# Shaping a Minibinder for a Bacterial Lipoprotein

## The surface to be covered

The surface at stake is a patch of β-strands and neighboring loops on a lipoprotein from the bacterium *Brachyspira pilosicoli*. It is mixed ground: greasy and aromatic side chains lie beside acidic, basic and small polar ones. The binder is a 93-residue helical minibinder that covers this patch with its N-terminal loop and its first two helices. All structures and outcomes here were computed by a structure prediction model, and none has been tested in the laboratory.

Target sequence: MRKCNFLYFIFFIFLSCTSPYTDKNNNNIEKDNSELTLKERAGKYLGTDLGNPNASIRLDITEQGNINITLSIKDNIGIRTVTSDIDVSNKINDKILDLDIDALFYDPTDLYAPRKCKVTFKFISIQKVSISFTYRDHFYGTILEKE

Starting binder sequence: DDFFDFDFENDEEMNKEASKRFSKLLELYEEYKDDEDYPLIIAQRFLHYLSKFSKKGTFSDEVKELIKKLINLLKEKFPDILDNPEVKEFLKQ

The predicted pose of the binder on its target:
Amino acid sequence: MRKCNFLYFIFFIFLSCTSPYTDKNNNNIEKDNSELTLKERAGKYLGTDLGNPNASIRLDITEQGNINITLSIKDNIGIRTVTSDIDVSNKINDKILDLDIDALFYDPTDLYAPRKCKVTFKFISIQKVSISFTYRDHFYGTILEKE
Amino acid sequence: DDFFDFDFENDEEMNKEASKRFSKLLELYEEYKDDEDYPLIIAQRFLHYLSKFSKKGTFSDEVKELIKKLINLLKEKFPDILDNPEVKEFLKQ
Repeated sequence: MRKCNFLYFIFFIFLSCTSPYTDKNNNNIEKDNSELTLKERAGKYLGTDLGNPNASIRLDITEQGNINITLSIKDNIGIRTVTSDIDVSNKINDKILDLDIDALFYDPTDLYAPRKCKVTFKFISIQKVSISFTYRDHFYGTILEKE
Repeated sequence: DDFFDFDFENDEEMNKEASKRFSKLLELYEEYKDDEDYPLIIAQRFLHYLSKFSKKGTFSDEVKELIKKLINLLKEKFPDILDNPEVKEFLKQ
């Protein structure tokens, strides 16, 4: 319920952002973003949280339908790493522009792990994915770019 | 940063942190307002902060003005922000 306000706002914006292409090609050489399956989006993506330069997010989508999310937070003592693995094999051949999914996040230093978070993906292009989620009441969000 | 695991001693402490966070969002919005994708993430972060801080106490006049500025800027790109329950509750004041 409390996260529904973010979902309500996100849901509206996703509808507004249904236009395809595209940052690269004036000649329509590349496949339309709306026609890409989740499998075709497989790869590794990296970005830095918009509001915290010490927090980085890595996303790994496999052709087999696993999504790994790695949140790395640097502080004075070192790097704290929080991870999630999500099985999306049942969606791997689907054409997906937006994906909302419940994920379990594991931190070896957290007595109450795993923590359930709703993660929102917006697949902007073959090269860019928007990700956002709230972990332990802290918002993380950015545009990830394919490596 | 575990600021939501903190109990603020009073409204003054809450409003000091809220002022810092909302001021930073204004800076980010001015930096990224012409970007195609980042304004949405800023709007999401704004709604998160509004929800969390409004449950911790009463906003000062300074913080209320920051929130009003953000609502006015964000509604130009995202008019449905006005349908958000926490924004509605804030605007009733």

In the starting model, the binder's helix 2 did most of the work. Its Ile41 lay against the target's Leu50, Gly141, Thr142 and Ile143, while Arg45 formed a salt bridge with the target's Asp49. Nearby, Lys52 paired with the target's Asp137. Leu28 and Tyr32, on helix 1, both rested on the target's Leu50.

Each round tried one or two swaps on the best design so far. A swap was carried forward only if the new design was predicted to be better.

## Helix 2 and the loop beside it

The first round paired H48Y, on helix 2, with D80Y, on helix 4. Together they were predicted to be harmful, by a plain margin, and were dropped. His48 had packed on the target's Phe139, and its side chain had hydrogen-bonded to the backbone of the target's Asp137. Asp80 had only grazed the target's Tyr8. Neither new tyrosine could be placed with confidence, so the contacts don't show which swap did the damage.

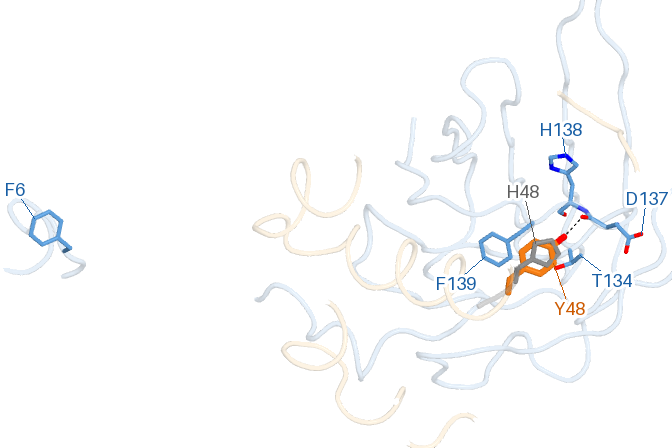
Close-up of H48Y near the target's Phe6, Thr134, Asp137, His138 and Phe139, with the old side chain gray, the new one orange and the target's residues blue. Here and below, any dashes link polar atoms that lie close in one sampled model; only those that persist from model to model count as bonds in the text.

The next round made one swap in the N-terminal loop, F4W. It was predicted to be harmless, leaving the design about level, so the best design so far kept Phe4. That phenylalanine had made only light contact with the target's Asp137 and His138, whereas Trp4 packed on His138 in a slightly moved pose. Both side chains are large and aromatic, which may be why little changed.

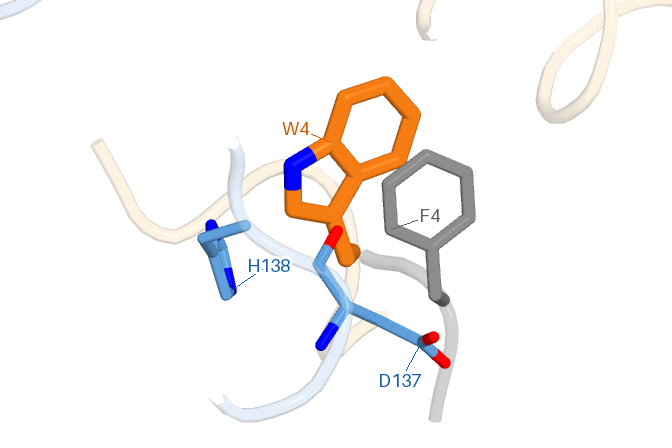
Close-up of F4W beside the target's Asp137 and His138.

## The middle of helix 2

I41T came next, and it was predicted to be severely harmful. The best design so far stayed unchanged. Ile41 had packed on the target's Leu50, Gly141, Thr142 and Ile143, and the model found no reliable position for Thr41. Threonine is more polar than isoleucine, so it was probably a poorer match for this largely greasy spot.

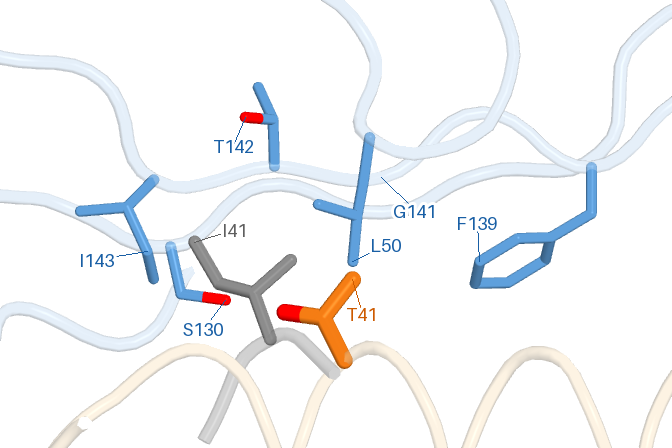
Close-up of I41T near the target's Leu50, Ser130, Phe139, Gly141, Thr142 and Ile143.

The following round returned to position 48 with H48Q alone. This too was predicted to be harmful, by a large margin, and was not kept. Glutamine can still hydrogen-bond, but it lacks the ring that had packed on the target's Phe139. That loss may have mattered, although the placement of Gln48 was too uncertain to confirm it.

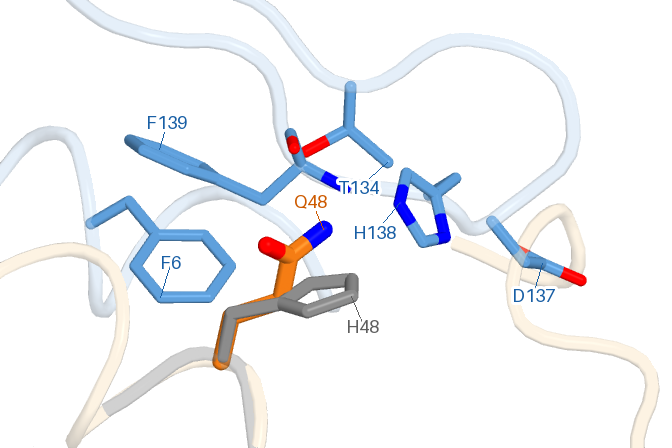
Close-up of H48Q, laid onto the earlier design's pose, with the target's Phe6, Thr134, Asp137, His138 and Phe139.

Q44F and H48K were then tried together. The pair was predicted to be strongly harmful, and the best design so far kept Gln44 and His48. Both original residues had packed on the target's Phe139, and neither replacement settled into a trustworthy position. Because the swaps came together, the blame can't be divided between them.

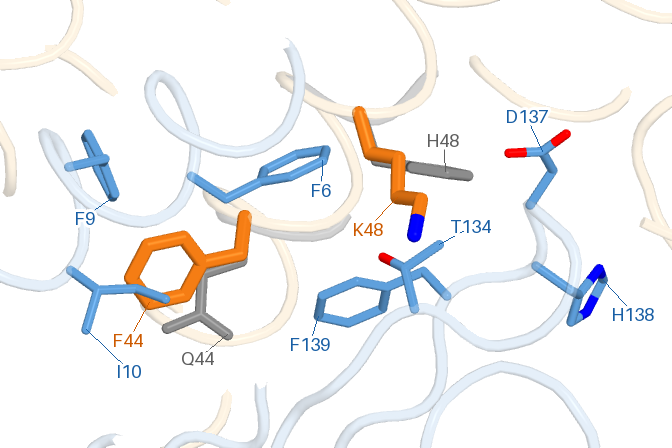
Close-up of Q44F and H48K, laid onto the earlier design's pose, with the target's Phe6, Phe9, Ile10, Thr134, Asp137, His138 and Phe139.

The next round changed a neighbor, L47Y. It was predicted to be helpful, by a plain margin, and became the best design so far. Leu47 had packed on the target's Phe6, yet Tyr47 held no steady contact with the target at all. Instead the pose moved, and the binder's Phe3 and His48 both came to pack on the target's His138. Those gains may account for the improvement, but the contacts don't show how Tyr47 brought them about.

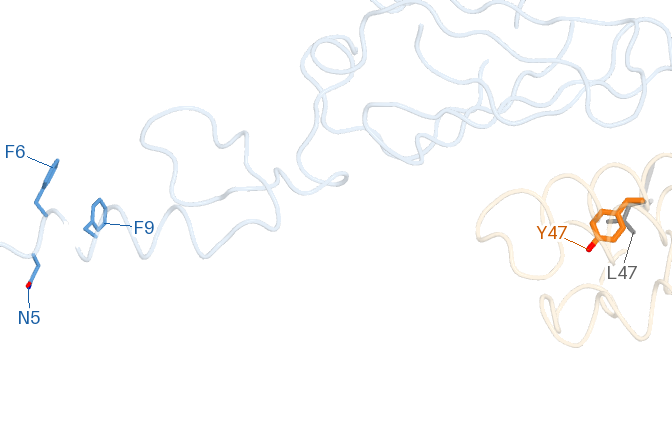
Close-up of L47Y near the target's Asn5, Phe6 and Phe9.

## Around the target's Leu50

Two swaps on helix 2, Y38Q and R45I, made up the next round. They were predicted to be severely harmful and were discarded. Tyr38 had packed on the target's Leu50 and Ile143. Arg45 had a salt bridge with Asp49, packing on Phe139 and a side-chain hydrogen bond to that phenylalanine's backbone. With neither new residue confidently placed, the two effects could not be separated.

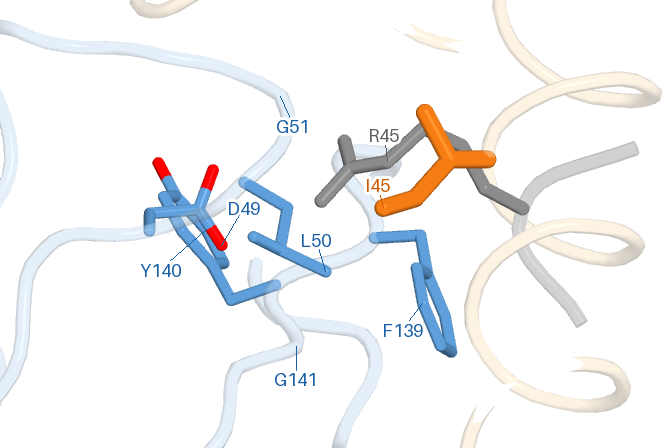
Close-up of R45I near the target's Asp49, Leu50, Gly51, Phe139, Tyr140 and Gly141.

A gentler swap followed at the same tyrosine: Y38F, which removes only a hydroxyl group. Even so, it was predicted to be harmful, and heavily, so Tyr38 stayed. No hydrogen bond from Tyr38 had been modelled, and Phe38 had no dependable position, so the contacts leave this result unexplained.

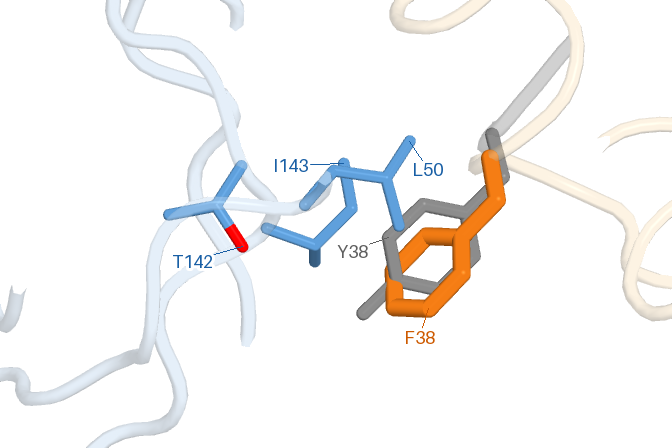
Close-up of Y38F near the target's Leu50, Thr142 and Ile143.

Y32F, on helix 1, was next combined with I42M, on helix 2. The result was predicted to be strongly harmful, and neither swap was kept. Oddly, both new side chains still packed on the target's Leu50, just as the old ones had. The pose had shifted, however, and the binder's Leu28 no longer touched Leu50, which may be part of the cost.

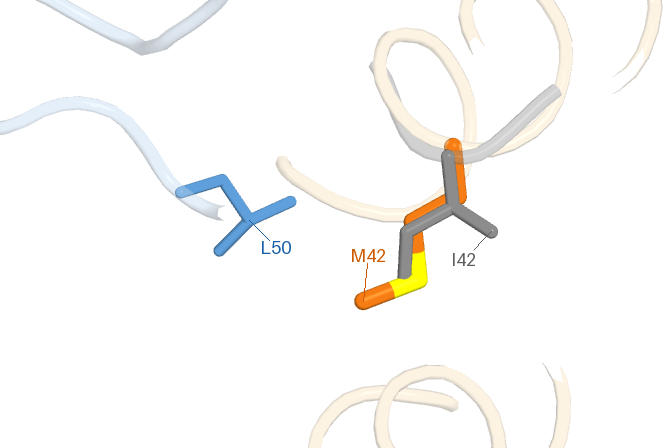
Close-up of I42M at the target's Leu50, with the old binder laid onto the new pose.

## The N-terminal loop

Attention moved to the loop with F3Q. It was predicted to be harmful, by a plain margin, and the best design so far kept Phe3. Phe3 had packed on the target's His138, but Gln3 only brushed it, and His48 lost its packing there too. Lys52 gained contact with the target's Asp137, apparently not enough to compensate. Polar glutamine was probably a weaker packing partner than the aromatic ring.

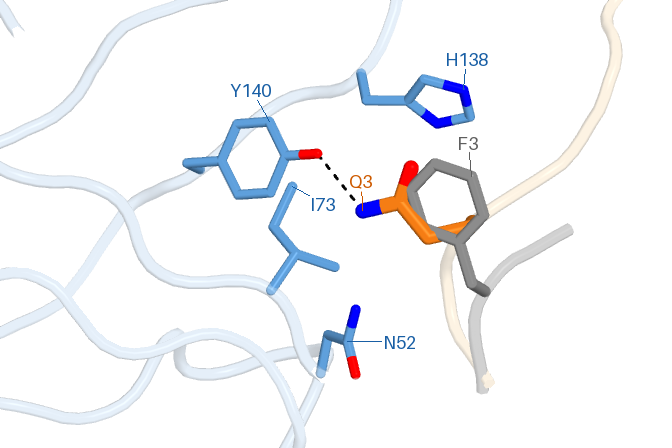
Close-up of F3Q near the target's Asn52, Ile73, His138 and Tyr140.

F3L tested a greasy replacement at the same place. It was likewise predicted to be harmful, to a plain degree, and was set aside. The backbone of Leu3 hydrogen-bonded to the target's His138, but its side chain no longer packed there. Losing that packing is a likely reason for the decline.

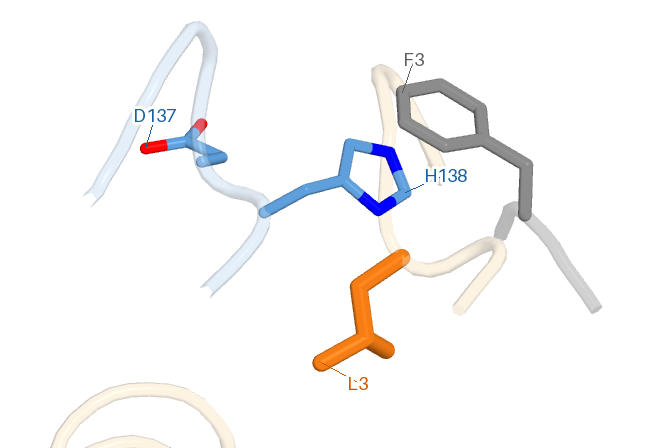
Close-up of F3L near the target's Asp137 and His138, with the old binder laid onto the new pose.

The next round altered the very first residue, D1S. This was predicted to be greatly helpful, and it became the best design so far. Asp1 had made no steady contact, and Ser1 only skimmed the target's Asp75. Removing a negative charge close to that acidic residue may have eased repulsion. As the pose shifted, Phe3 traded its packing on His138 for packing on the target's Ile73, Arg80 and Val82.

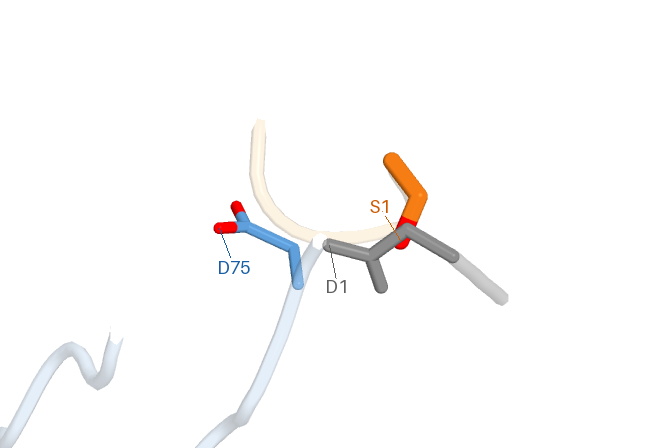
Close-up of D1S at the target's Asp75, with the old binder laid onto the new pose.

## Loop and helix together

D5S, in the loop, was then joined with Y38A, on helix 2. The pair was predicted to be severely harmful and went no further. Asp5 had formed a salt bridge with the target's Arg136, and Ser5, which is uncharged, made no steady contact. Ala38 merely grazed the target's Leu50 and Ile143. Phe3 also lost its packing on Arg80, Val82 and Tyr135, so the harm can't be pinned on one swap.

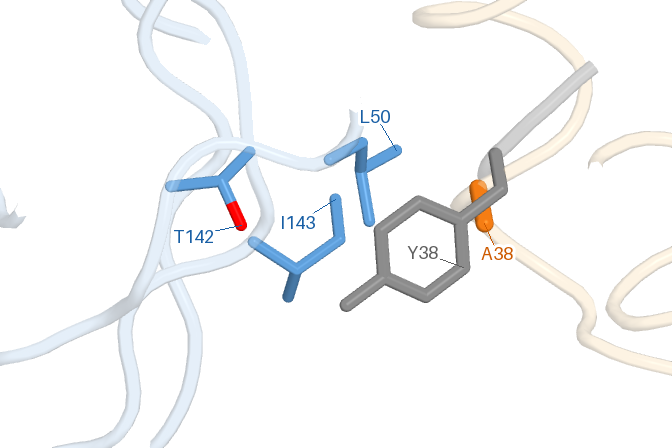
Close-up of Y38A near the target's Leu50, Thr142 and Ile143.

Q44K and Y47L followed, the second restoring the original leucine. Together they were predicted to be helpful, by a plain margin, and both were carried forward. Lys44 gave up a hydrogen bond to the target's Ser132 but still packed on Phe139, while position 47 made no steady contact either way. Elsewhere, Phe3 gained packing on the target's Asp75 and a backbone hydrogen bond to His138, and Phe4 reached Ile73. Those loop contacts may have helped, but neither swap can claim the credit.

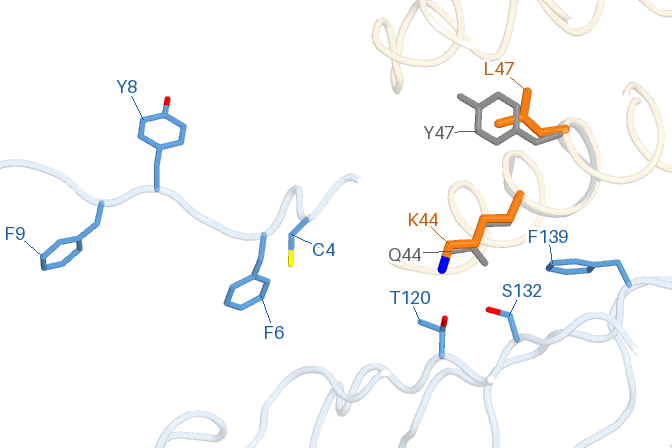
Close-up of Q44K and Y47L near the target's Cys4, Phe6, Tyr8, Phe9, Thr120, Ser132 and Phe139.

R45I then returned on its own. It was predicted to be strongly harmful, and Arg45 remained. Ile45 did pack on the target's Leu50, Gly51 and Phe139, but an uncharged side chain could not keep the salt bridge with Asp49, a likely cause of the drop. Phe4 also lost its backbone hydrogen bond with the target's Asp137.

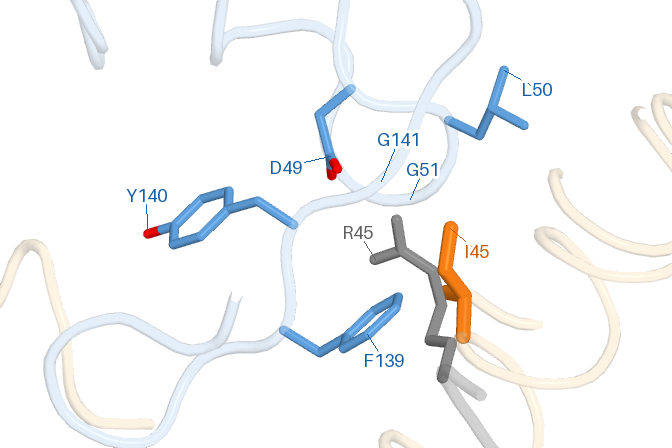
Close-up of R45I near the target's Asp49, Leu50, Gly51, Phe139, Tyr140 and Gly141.

F3L and Y38A were next tried as a pair. They were predicted to be harmless, with the design about level, so the best design so far stood. Leu3 still packed on the target's Ile73 and Arg80, though Ala38 barely met Leu50 and Ile143. New contacts, including a salt bridge from the binder's Glu36 to the target's Lys128, may have offset the losses.

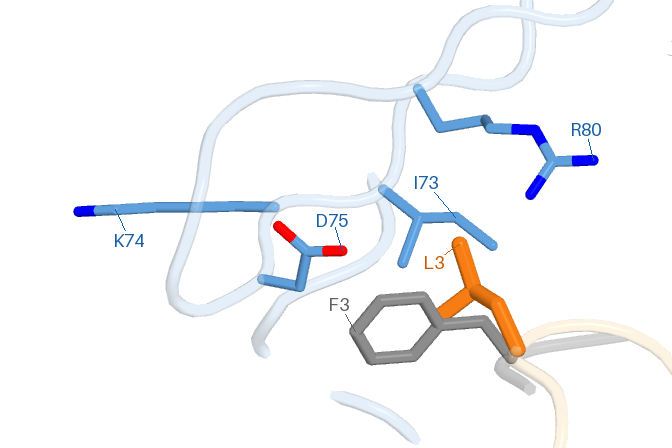
Close-up of F3L near the target's Ile73, Lys74, Asp75 and Arg80.

## The end of helix 2 and the loop's aromatic pair

Y49R changed a residue toward the end of helix 2. It was predicted to be severely harmful and was rejected. Tyr49 had packed on the target's His138 and Phe139 and hydrogen-bonded to both, whereas Arg49 found no steady partner. Arginine has no aromatic ring, which may explain the lost packing. Phe3 and Phe4 lost some of their contacts as well.

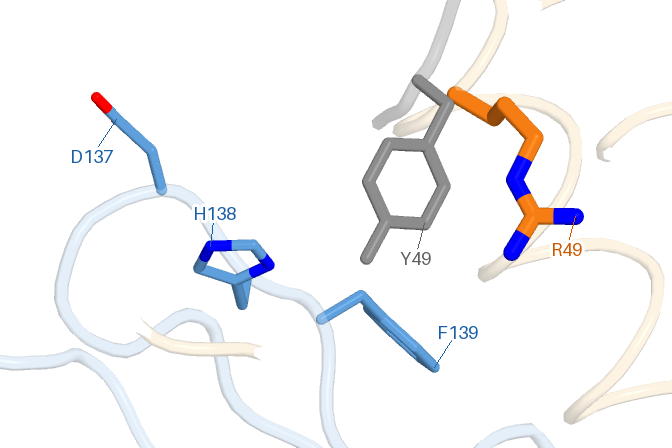
Close-up of Y49R near the target's Asp137, His138 and Phe139.

Another round replaced both loop aromatics, with F3E and F4S. The pair was predicted to be strongly harmful, and the best design so far kept its phenylalanines. Those rings had packed across the target's Ile73, Arg80 and Val82, but neither polar replacement made steady contact. The binder's Asp5 also lost its salt bridge with Arg136.

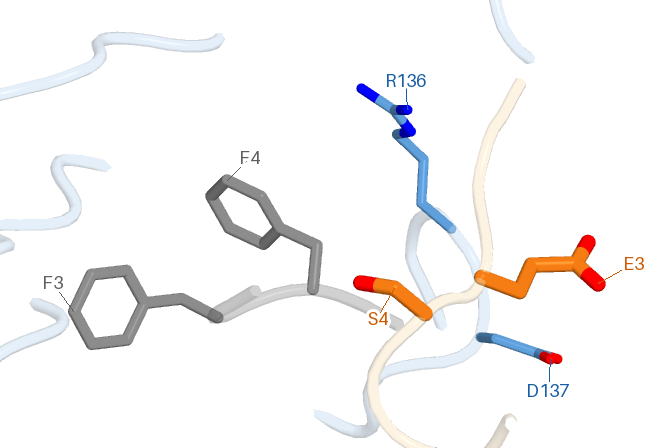
Close-up of F3E and F4S near the target's Arg136 and Asp137, with the old binder laid onto the new pose.

The overall best design was therefore the one carrying D1S and Q44K, with leucine back at position 47. It was predicted to be far better than the starting binder.

Final binder sequence: SDFFDFDFENDEEMNKEASKRFSKLLELYEEYKDDEDYPLIIAKRFLHYLSKFSKKGTFSDEVKELIKKLINLLKEKFPDILDNPEVKEFLKQ

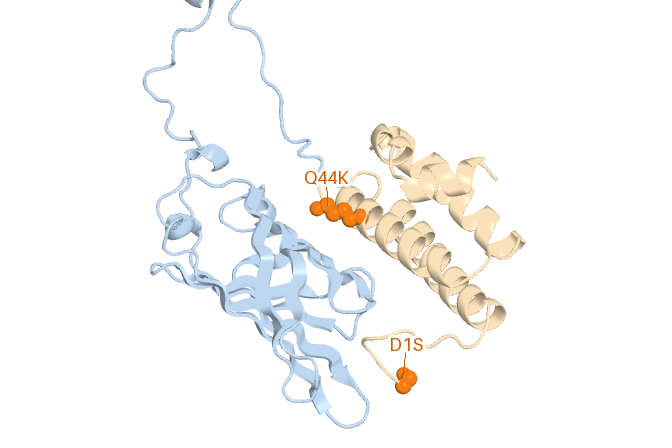
The whole final complex, with the target pale blue, the binder pale orange and the side chains that differ from the start shown as orange spheres.

## What this target wants from a binder

The predictions favor a greasy, aromatic loop tip. Phe3 and Phe4 covered the target's Ile73, Arg80 and Val82, and replacing both with polar residues went badly. Tryptophan was tolerated at position 4, and leucine at position 3 only in the later pose, alongside Y38A. At position 1, serine was favored over an acid near the target's Asp75. Asp5 looked well matched to Arg136, though its only test was shared with Y38A.

On helix 2, the predictions favor isoleucine at 41, arginine at 45 to pair with Asp49, histidine at 48 and tyrosine at 49. Position 38 was less clear: phenylalanine alone was harmful, yet alanine was harmless beside F3L. Lysine at 44 came with Y47L, so its own value is uncertain, and position 47 accepted either leucine or tyrosine.

The main things to avoid were polar side chains at the loop tip, loss of charge at Arg45, and loss of the ring at Tyr49.